Changing a minibinder against Barwin, step by step

The target is Barwin, from barley (Hordeum vulgare): QQANDVRATYHYYRPAQNNWDLGAPAVSAYCATWDASKPLSWRSKYGWTAFCGPAGPRGQAACGKCLRVTNPATGAQITARIVDQCANGGLDLDWDTVFTKIDTNGIGYQQGHLNVNYQFVDCRD

The starting design is a minibinder of 89 residues: MTIEVEVREDDESLARIAKLFKRKEKEIETVIVRFVSPKTGKIIEIPFSKENADKNQRELHEVYEEFGMDPIFMAQQQRLLKKALGLLQ

Predicted structure:
Amino acid sequence: QQANDVRATYHYYRPAQNNWDLGAPAVSAYCATWDASKPLSWRSKYGWTAFCGPAGPRGQAACGKCLRVTNPATGAQITARIVDQCANGGLDLDWDTVFTKIDTNGIGYQQGHLNVNYQFVDCRD
Amino acid sequence: MTIEVEVREDDESLARIAKLFKRKEKEIETVIVRFVSPKTGKIIEIPFSKENADKNQRELHEVYEEFGMDPIFMAQQQRLLKKALGLLQ
């Protein structure tokens, strides 16, 4: 499943500072109920995102899935793991591990969001 | 409804923000966040709202950088604000 021209905001999960702990008070990710016990190698394999996009599974079924996120303005791409649930109709990308990696020209930061394409991909776990 | 919150890097500030999401979500439109620099005492206010969330997100980032705030505190505060305004589940 995939979608184009999707709103992607940014969020400060601070995964490294929170030891990639989905249940840390500063993180409290929606998917923590099911995925907080995953090993560090799983939790830190990809950058993090919340998901609420128009195409794909919803709620718990989306947790742990991986997205290839593309900034079509620049062609920058990155894989991110769904750890959380948003309410903006698209994605809420971790600042440190996802958003900054695809907002290479800074326009997304200035606007407060990017418009991205995403595709569900195999996490290769 | 507009709610005003003073932010300092301490547990009392986080507890005050956490109480915001106990209110009915449809009643809160703006949270005026008042930052006080731990180094200088400088004060910056941001009227964070769902309508202006994109601009507010940039403004929050700039304050965090200027005041040198603790990254863990930044993450906690942002999550509580987004939940209070219905921007995050």

The site centres on Barwin's Tyr10, His11 and Tyr12. Binder helix 2 lies against this stretch and reaches target Arg7, Trp95 and the segment from Tyr109 to His113. Helix 3 runs from target Arg14 and Gln17 past Ala26 to Asp84 and Asp92, and the binder's tail meets target Gln85 and Cys86. All structures and binding effects here are computed, not measured. Each step modifies the current lead, the best design so far.

Step 1 makes p.Gln76Leu + p.Gln78Asn in helix 3. Binder Gln76 rests against target Ala26, while Gln78 hydrogen-bonds to target His11 and the Tyr12 backbone. The predicted verdict on binding is a large improvement, and this becomes the current lead. Leu76 still touches Ala26, Asn78 keeps the hydrogen bonds, and binder Leu60 now meets target Tyr12. Leucine plausibly suits alanine's methyl group, and a shorter amide has less flexibility to lose on binding, but neither change can be credited alone.

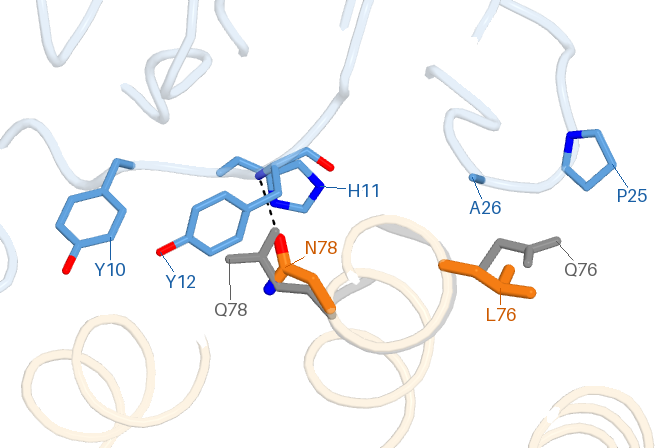
The changes p.Gln76Leu + p.Gln78Asn, with old side chains gray, new ones orange, and target residues including His11, Tyr12 and Ala26 blue. Only one of the repeated predictions is pictured each time, with dashes for its possible hydrogen bonds; some don't hold up in repeat predictions, and the text doesn't count them.

Step 2 tries p.Ala75Leu + p.Arg79Ala in the same helix. Binder Ala75 touches target Arg14; Arg79 forms a salt bridge with target Asp84 and hydrogen-bonds to the backbone of Val27 and Ser28. Carrying both changes, the binder is predicted to bind far worse than the current lead, which stays. No reliable placement on Barwin emerges. Crowding at position 75, loss of the arginine's contacts, or both could be responsible.

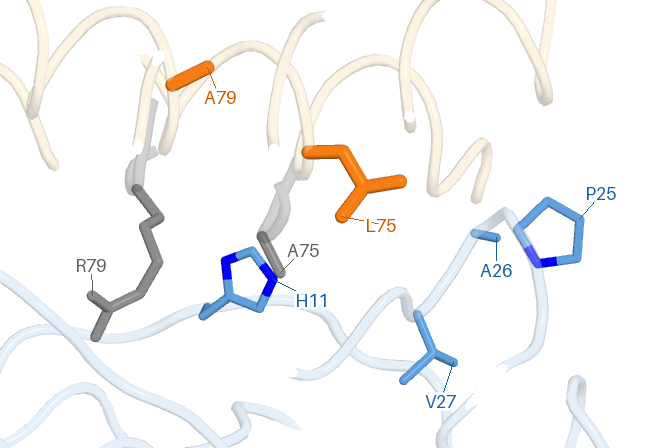
The changes p.Ala75Leu + p.Arg79Ala near target His11, Pro25, Ala26 and Val27, with the old binder laid onto the new pose.

Step 3 makes p.Ala75Ser, adding a hydroxyl to the binder methyl group that touches target Arg14. The change is predicted to be detrimental to binding and is not kept. Ser75 lies against target His11 and Tyr12 and bonds to the Tyr12 backbone. The binder shifts, and its Asp54 loses contact with target Gly112 and its hydrogen bond to His113. The rearrangement may cost more than the new contacts return.

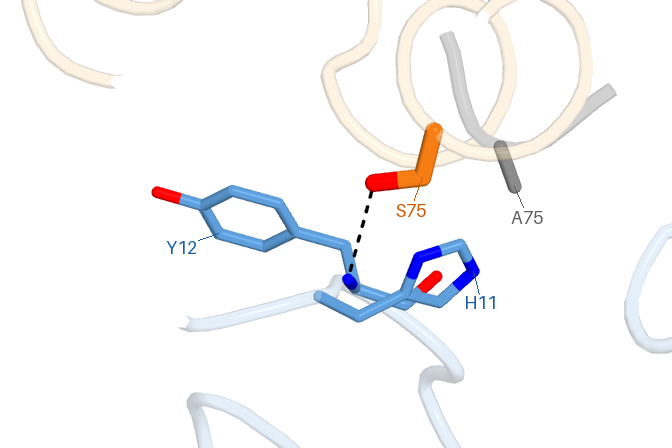
The change p.Ala75Ser beside target His11 and Tyr12, with the old binder laid onto the new pose.

Step 4 combines p.Arg58Ser + p.Ala75Tyr. Binder Arg58, in helix 2, lies along target Tyr109 and Gln110 and hydrogen-bonds to Tyr10 and the Gln110 backbone; binder Ala75 touches target Arg14. The computed verdict is much weaker binding, so the current lead stands. The complex is too uncertain to read contacts from. Serine probably lacks arginine's reach and tyrosine may be too bulky, but their effects cannot be separated.

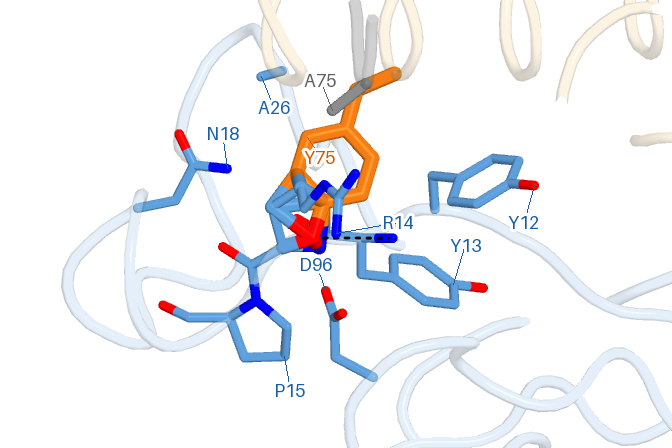
The change p.Ala75Tyr among target residues including Tyr12, Tyr13, Arg14, Asn18 and Ala26.

Step 5 makes p.Lys42Glu + p.Ala75Ser. Binder Lys42, in strand 3, has no stable contact with Barwin, and Ala75 sits against target Arg14. With this pair the binder is predicted to bind better, and it becomes the current lead. Ser75 now nestles among target Tyr13, Arg14 and Ala26, hydrogen-bonding to Asn18 and the Ala26 backbone. Binder Tyr64, Pro71 and Met74 gain contacts with target Tyr12, Gln17 and Arg14 respectively, while binder Leu60 leaves Tyr12. Only Glu42 distinguishes this design from that of step 3, yet it has no stable target contact either. Its influence may be indirect; the contacts do not explain it.

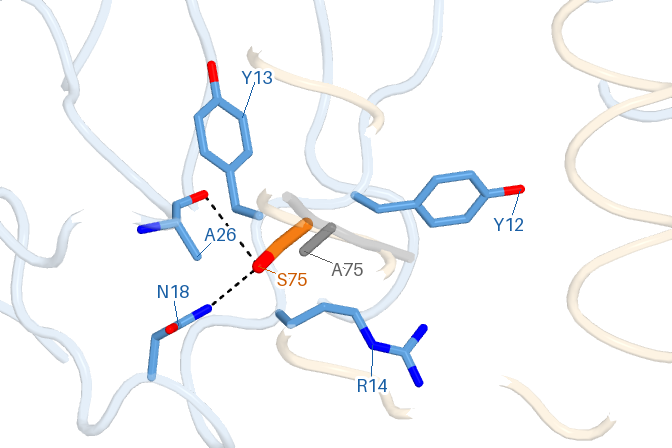
The change p.Ala75Ser with target Tyr12, Tyr13, Arg14, Asn18 and Ala26.

Step 6 introduces p.Leu88Ser in the binder's tail, where leucine presses against target His11, Cys86 and Asp92. The change is expected to be strongly detrimental to binding and is dropped. Ser88 only grazes target Gln85 and Ala87. A small polar side chain probably leaves bare the surface that leucine covers, a reminder that a terminal loop can matter to an interface.

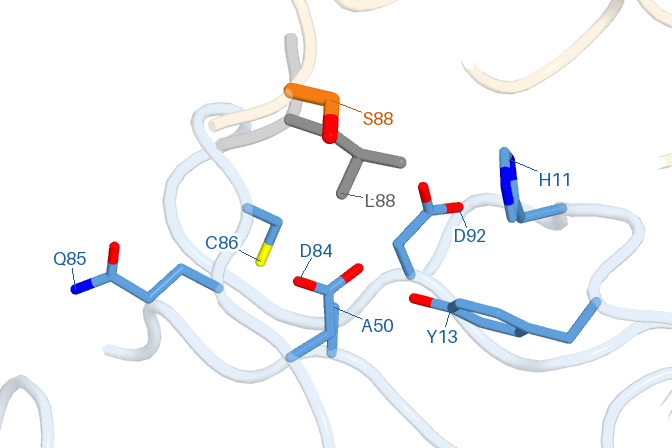
The change p.Leu88Ser with target residues including His11, Gln85, Cys86 and Asp92.

Step 7 makes p.Arg79Val in helix 3, replacing the arginine that pairs with target Asp84 and bonds to the Val27 backbone. The predicted verdict is slightly improved binding, and the change is carried forward. Val79 touches target Ala26, and binder Lys83 gains a hydrogen bond to the target's Ser28 backbone. The salt bridge appears dispensable, perhaps because ordering a long charged side chain and stripping away its water offsets the attraction.

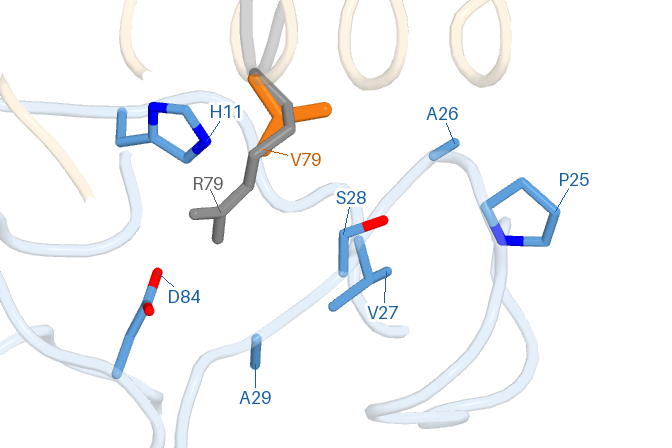
The change p.Arg79Val with target residues including Ala26, Val27, Ser28 and Asp84.

Step 8 tries p.Gln57Phe + p.Gln89Ser. Binder Gln57, in helix 2, touches target Tyr10 and hydrogen-bonds to its backbone, while the terminal Gln89 pairs backbone to backbone with target Gln85. Carrying these changes, the binder is impaired in modelled binding, so neither is kept. Ser89 retains the pairing and adds a hydrogen bond to Gln85. Phe57 loses the Tyr10 contacts and bonds through its own backbone to target Tyr12; binder Tyr64 loses its contact with Tyr12. The missing amide at position 57 is a plausible cause, though it is not tested alone.

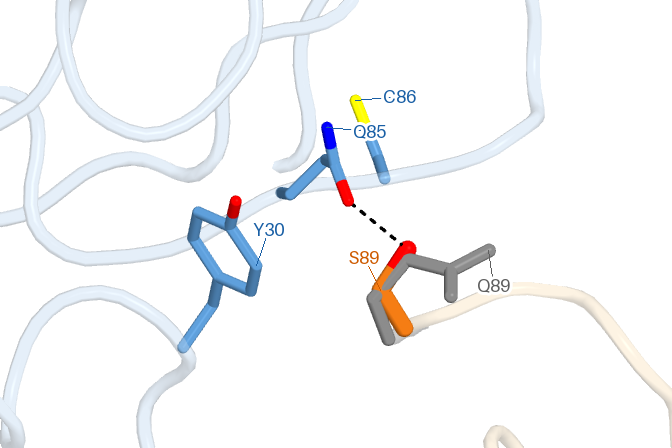
The change p.Gln89Ser with target Tyr30, Gln85 and Cys86.

Step 9 makes p.Asn78Trp in helix 3. The asparagine fits against target His11 and Tyr12, hydrogen-bonding to both. Relative to the current lead, the change is predicted to be highly detrimental to binding and is discarded. No dependable bound arrangement is found. The large indole probably neither fits this space nor reproduces the amide's bonds.

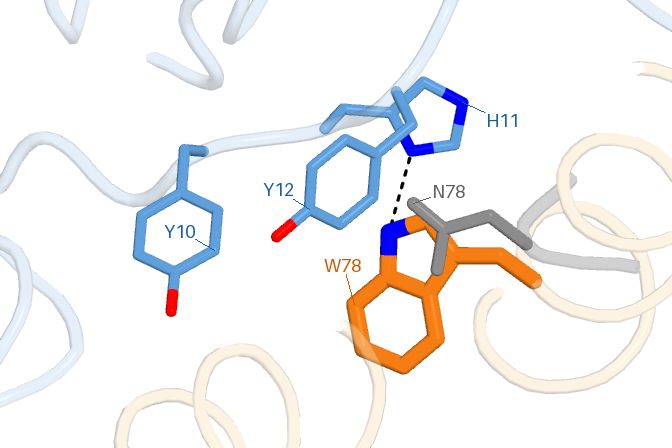
The change p.Asn78Trp with target Tyr10, His11 and Tyr12.

Step 10 combines p.Arg58Lys + p.Met74Leu. Binder Arg58 contacts target Tyr109 and Gln110, and Met74, in helix 3, lies against target Tyr12 and Arg14. The computed verdict is greatly worsened binding, and the current lead stays. The binder's position becomes uncertain. Both changes look conservative, but lysine lacks arginine's flat guanidinium group and leucine branches where methionine is slender, so either could spoil a close fit.

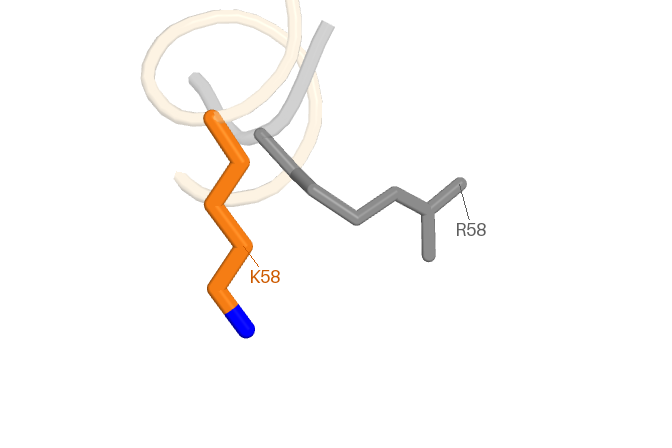
The change p.Arg58Lys, with the old binder laid onto the new pose and no target residue near enough to draw.

Step 11 makes p.Asp54Ser + p.Glu62Leu in helix 2. Binder Asp54 forms a salt bridge with target Arg7, touches Gly112 and hydrogen-bonds to His113; binder Glu62 only brushes target Tyr109. With this pair the binder is predicted to bind far worse, and it is set aside. Ser54 hydrogen-bonds to Arg7 and touches target Thr9, but the charge pairing and His113 bond are gone, as is binder Arg58's bond to target Gln110. Leu62 remains marginal. The contacts point toward the lost aspartate, without clearing the leucine.

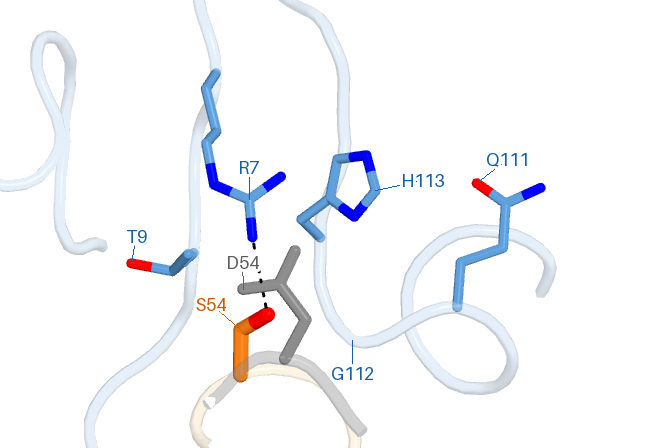
The change p.Asp54Ser with target Arg7, Thr9, Gln111, Gly112 and His113.

Step 12 introduces p.Leu20Ala in helix 1, where the leucine has no lasting contact with Barwin. The change is predicted to be roughly neutral for binding, and the current lead is retained. Ala20 makes no lasting contact either, which probably explains the result. Binder Ile72 loses its contact with target Gln17, and Ser75 its bond to target Ala26, at little apparent cost.

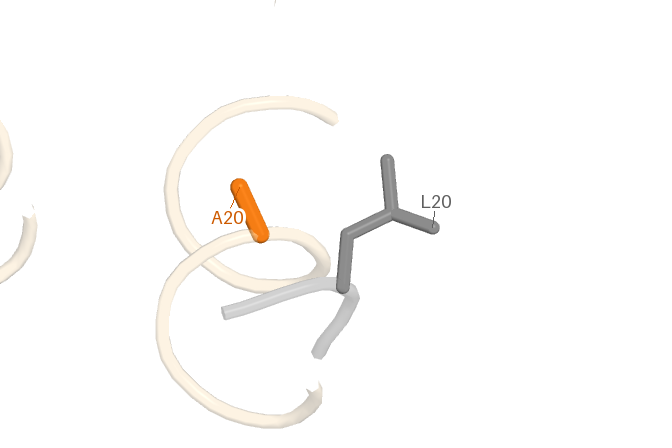
The change p.Leu20Ala, with no target residue near enough to draw.

Step 13 tries p.Glu62Leu + p.Ser75Lys. Binder Glu62 skims target Tyr109, while Ser75 sits among target Tyr13, Arg14, Asn18 and Ala26. The predicted verdict is far poorer binding, so the pair is dropped. No trustworthy complex results. Lysine may overfill serine's niche, as leucine and tyrosine may have, but Leu62 is shared with step 11 and could also contribute.

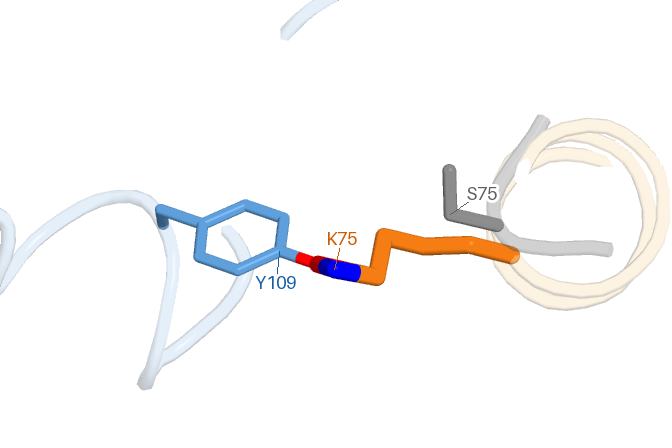
The change p.Ser75Lys with target Tyr109, the old binder laid onto the new pose.

Step 14 makes p.His61Gln + p.Leu88Asn. Binder His61, in helix 2, hydrogen-bonds to target Tyr12 and lies among the rings of Tyr12, Trp95 and Tyr109; binder Leu88 covers target His11 and Cys86. Carrying both changes, the binder is expected to be severely impaired in binding, and neither is adopted. It cannot be placed with confidence. Losing leucine fits the lesson of step 6, and losing histidine's ring may add to the damage.

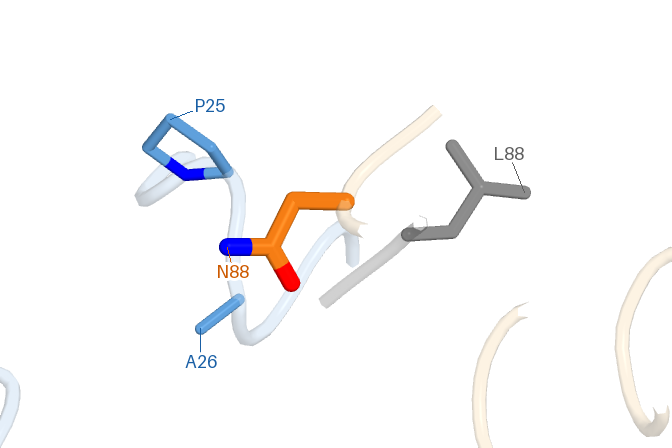
The change p.Leu88Asn with target Pro25 and Ala26, the old binder laid onto the new pose.

The best design overall comes from step 7 and carries p.Lys42Glu + p.Ala75Ser + p.Gln76Leu + p.Gln78Asn + p.Arg79Val. It is predicted to bind far better than the start, with a confidently modelled interface.

Its sequence is: MTIEVEVREDDESLARIAKLFKRKEKEIETVIVRFVSPKTGEIIEIPFSKENADKNQRELHEVYEEFGMDPIFMSLQNVLLKKALGLLQ

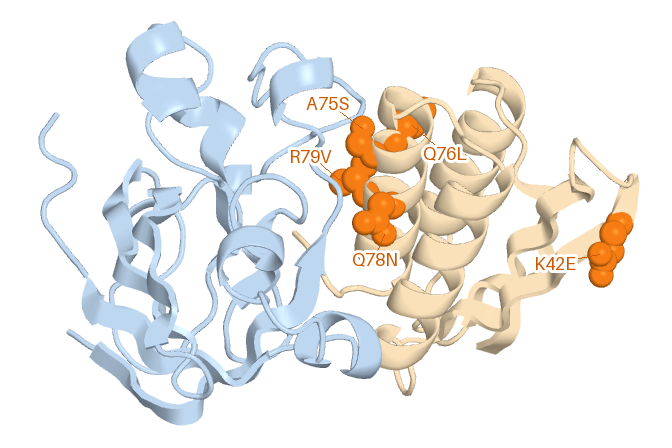
The whole final complex, with Barwin pale blue, the binder pale orange, and side chains that differ from the start as orange spheres.

At the centre of the site, the predictions favor polar side chains that hydrogen-bond to Barwin's Tyr10, His11 and Tyr12: binder Gln57, His61, a compact amide at 78, and Lys82, which also pairs with target Asp92 but is never varied. On one flank they favor keeping binder Asp54 opposite target Arg7, and Arg58 along target Tyr109 and Gln110. Elsewhere they favor nonpolar contact: binder Met74 against target Tyr12 and Arg14, Leu76 and Val79 around target Ala26, and Leu88 over target His11 and Cys86. Binder position 75 appears to need a small residue, with serine favored only alongside Glu42.

The clearest things to avoid in the binder, each predicted from a single change, are tryptophan at 78 and serine in place of Leu88. Bulk at 75 and the replacements tried at 54, 57, 58, 61 and 74 also look unfavorable, but that evidence comes from paired changes and is less certain.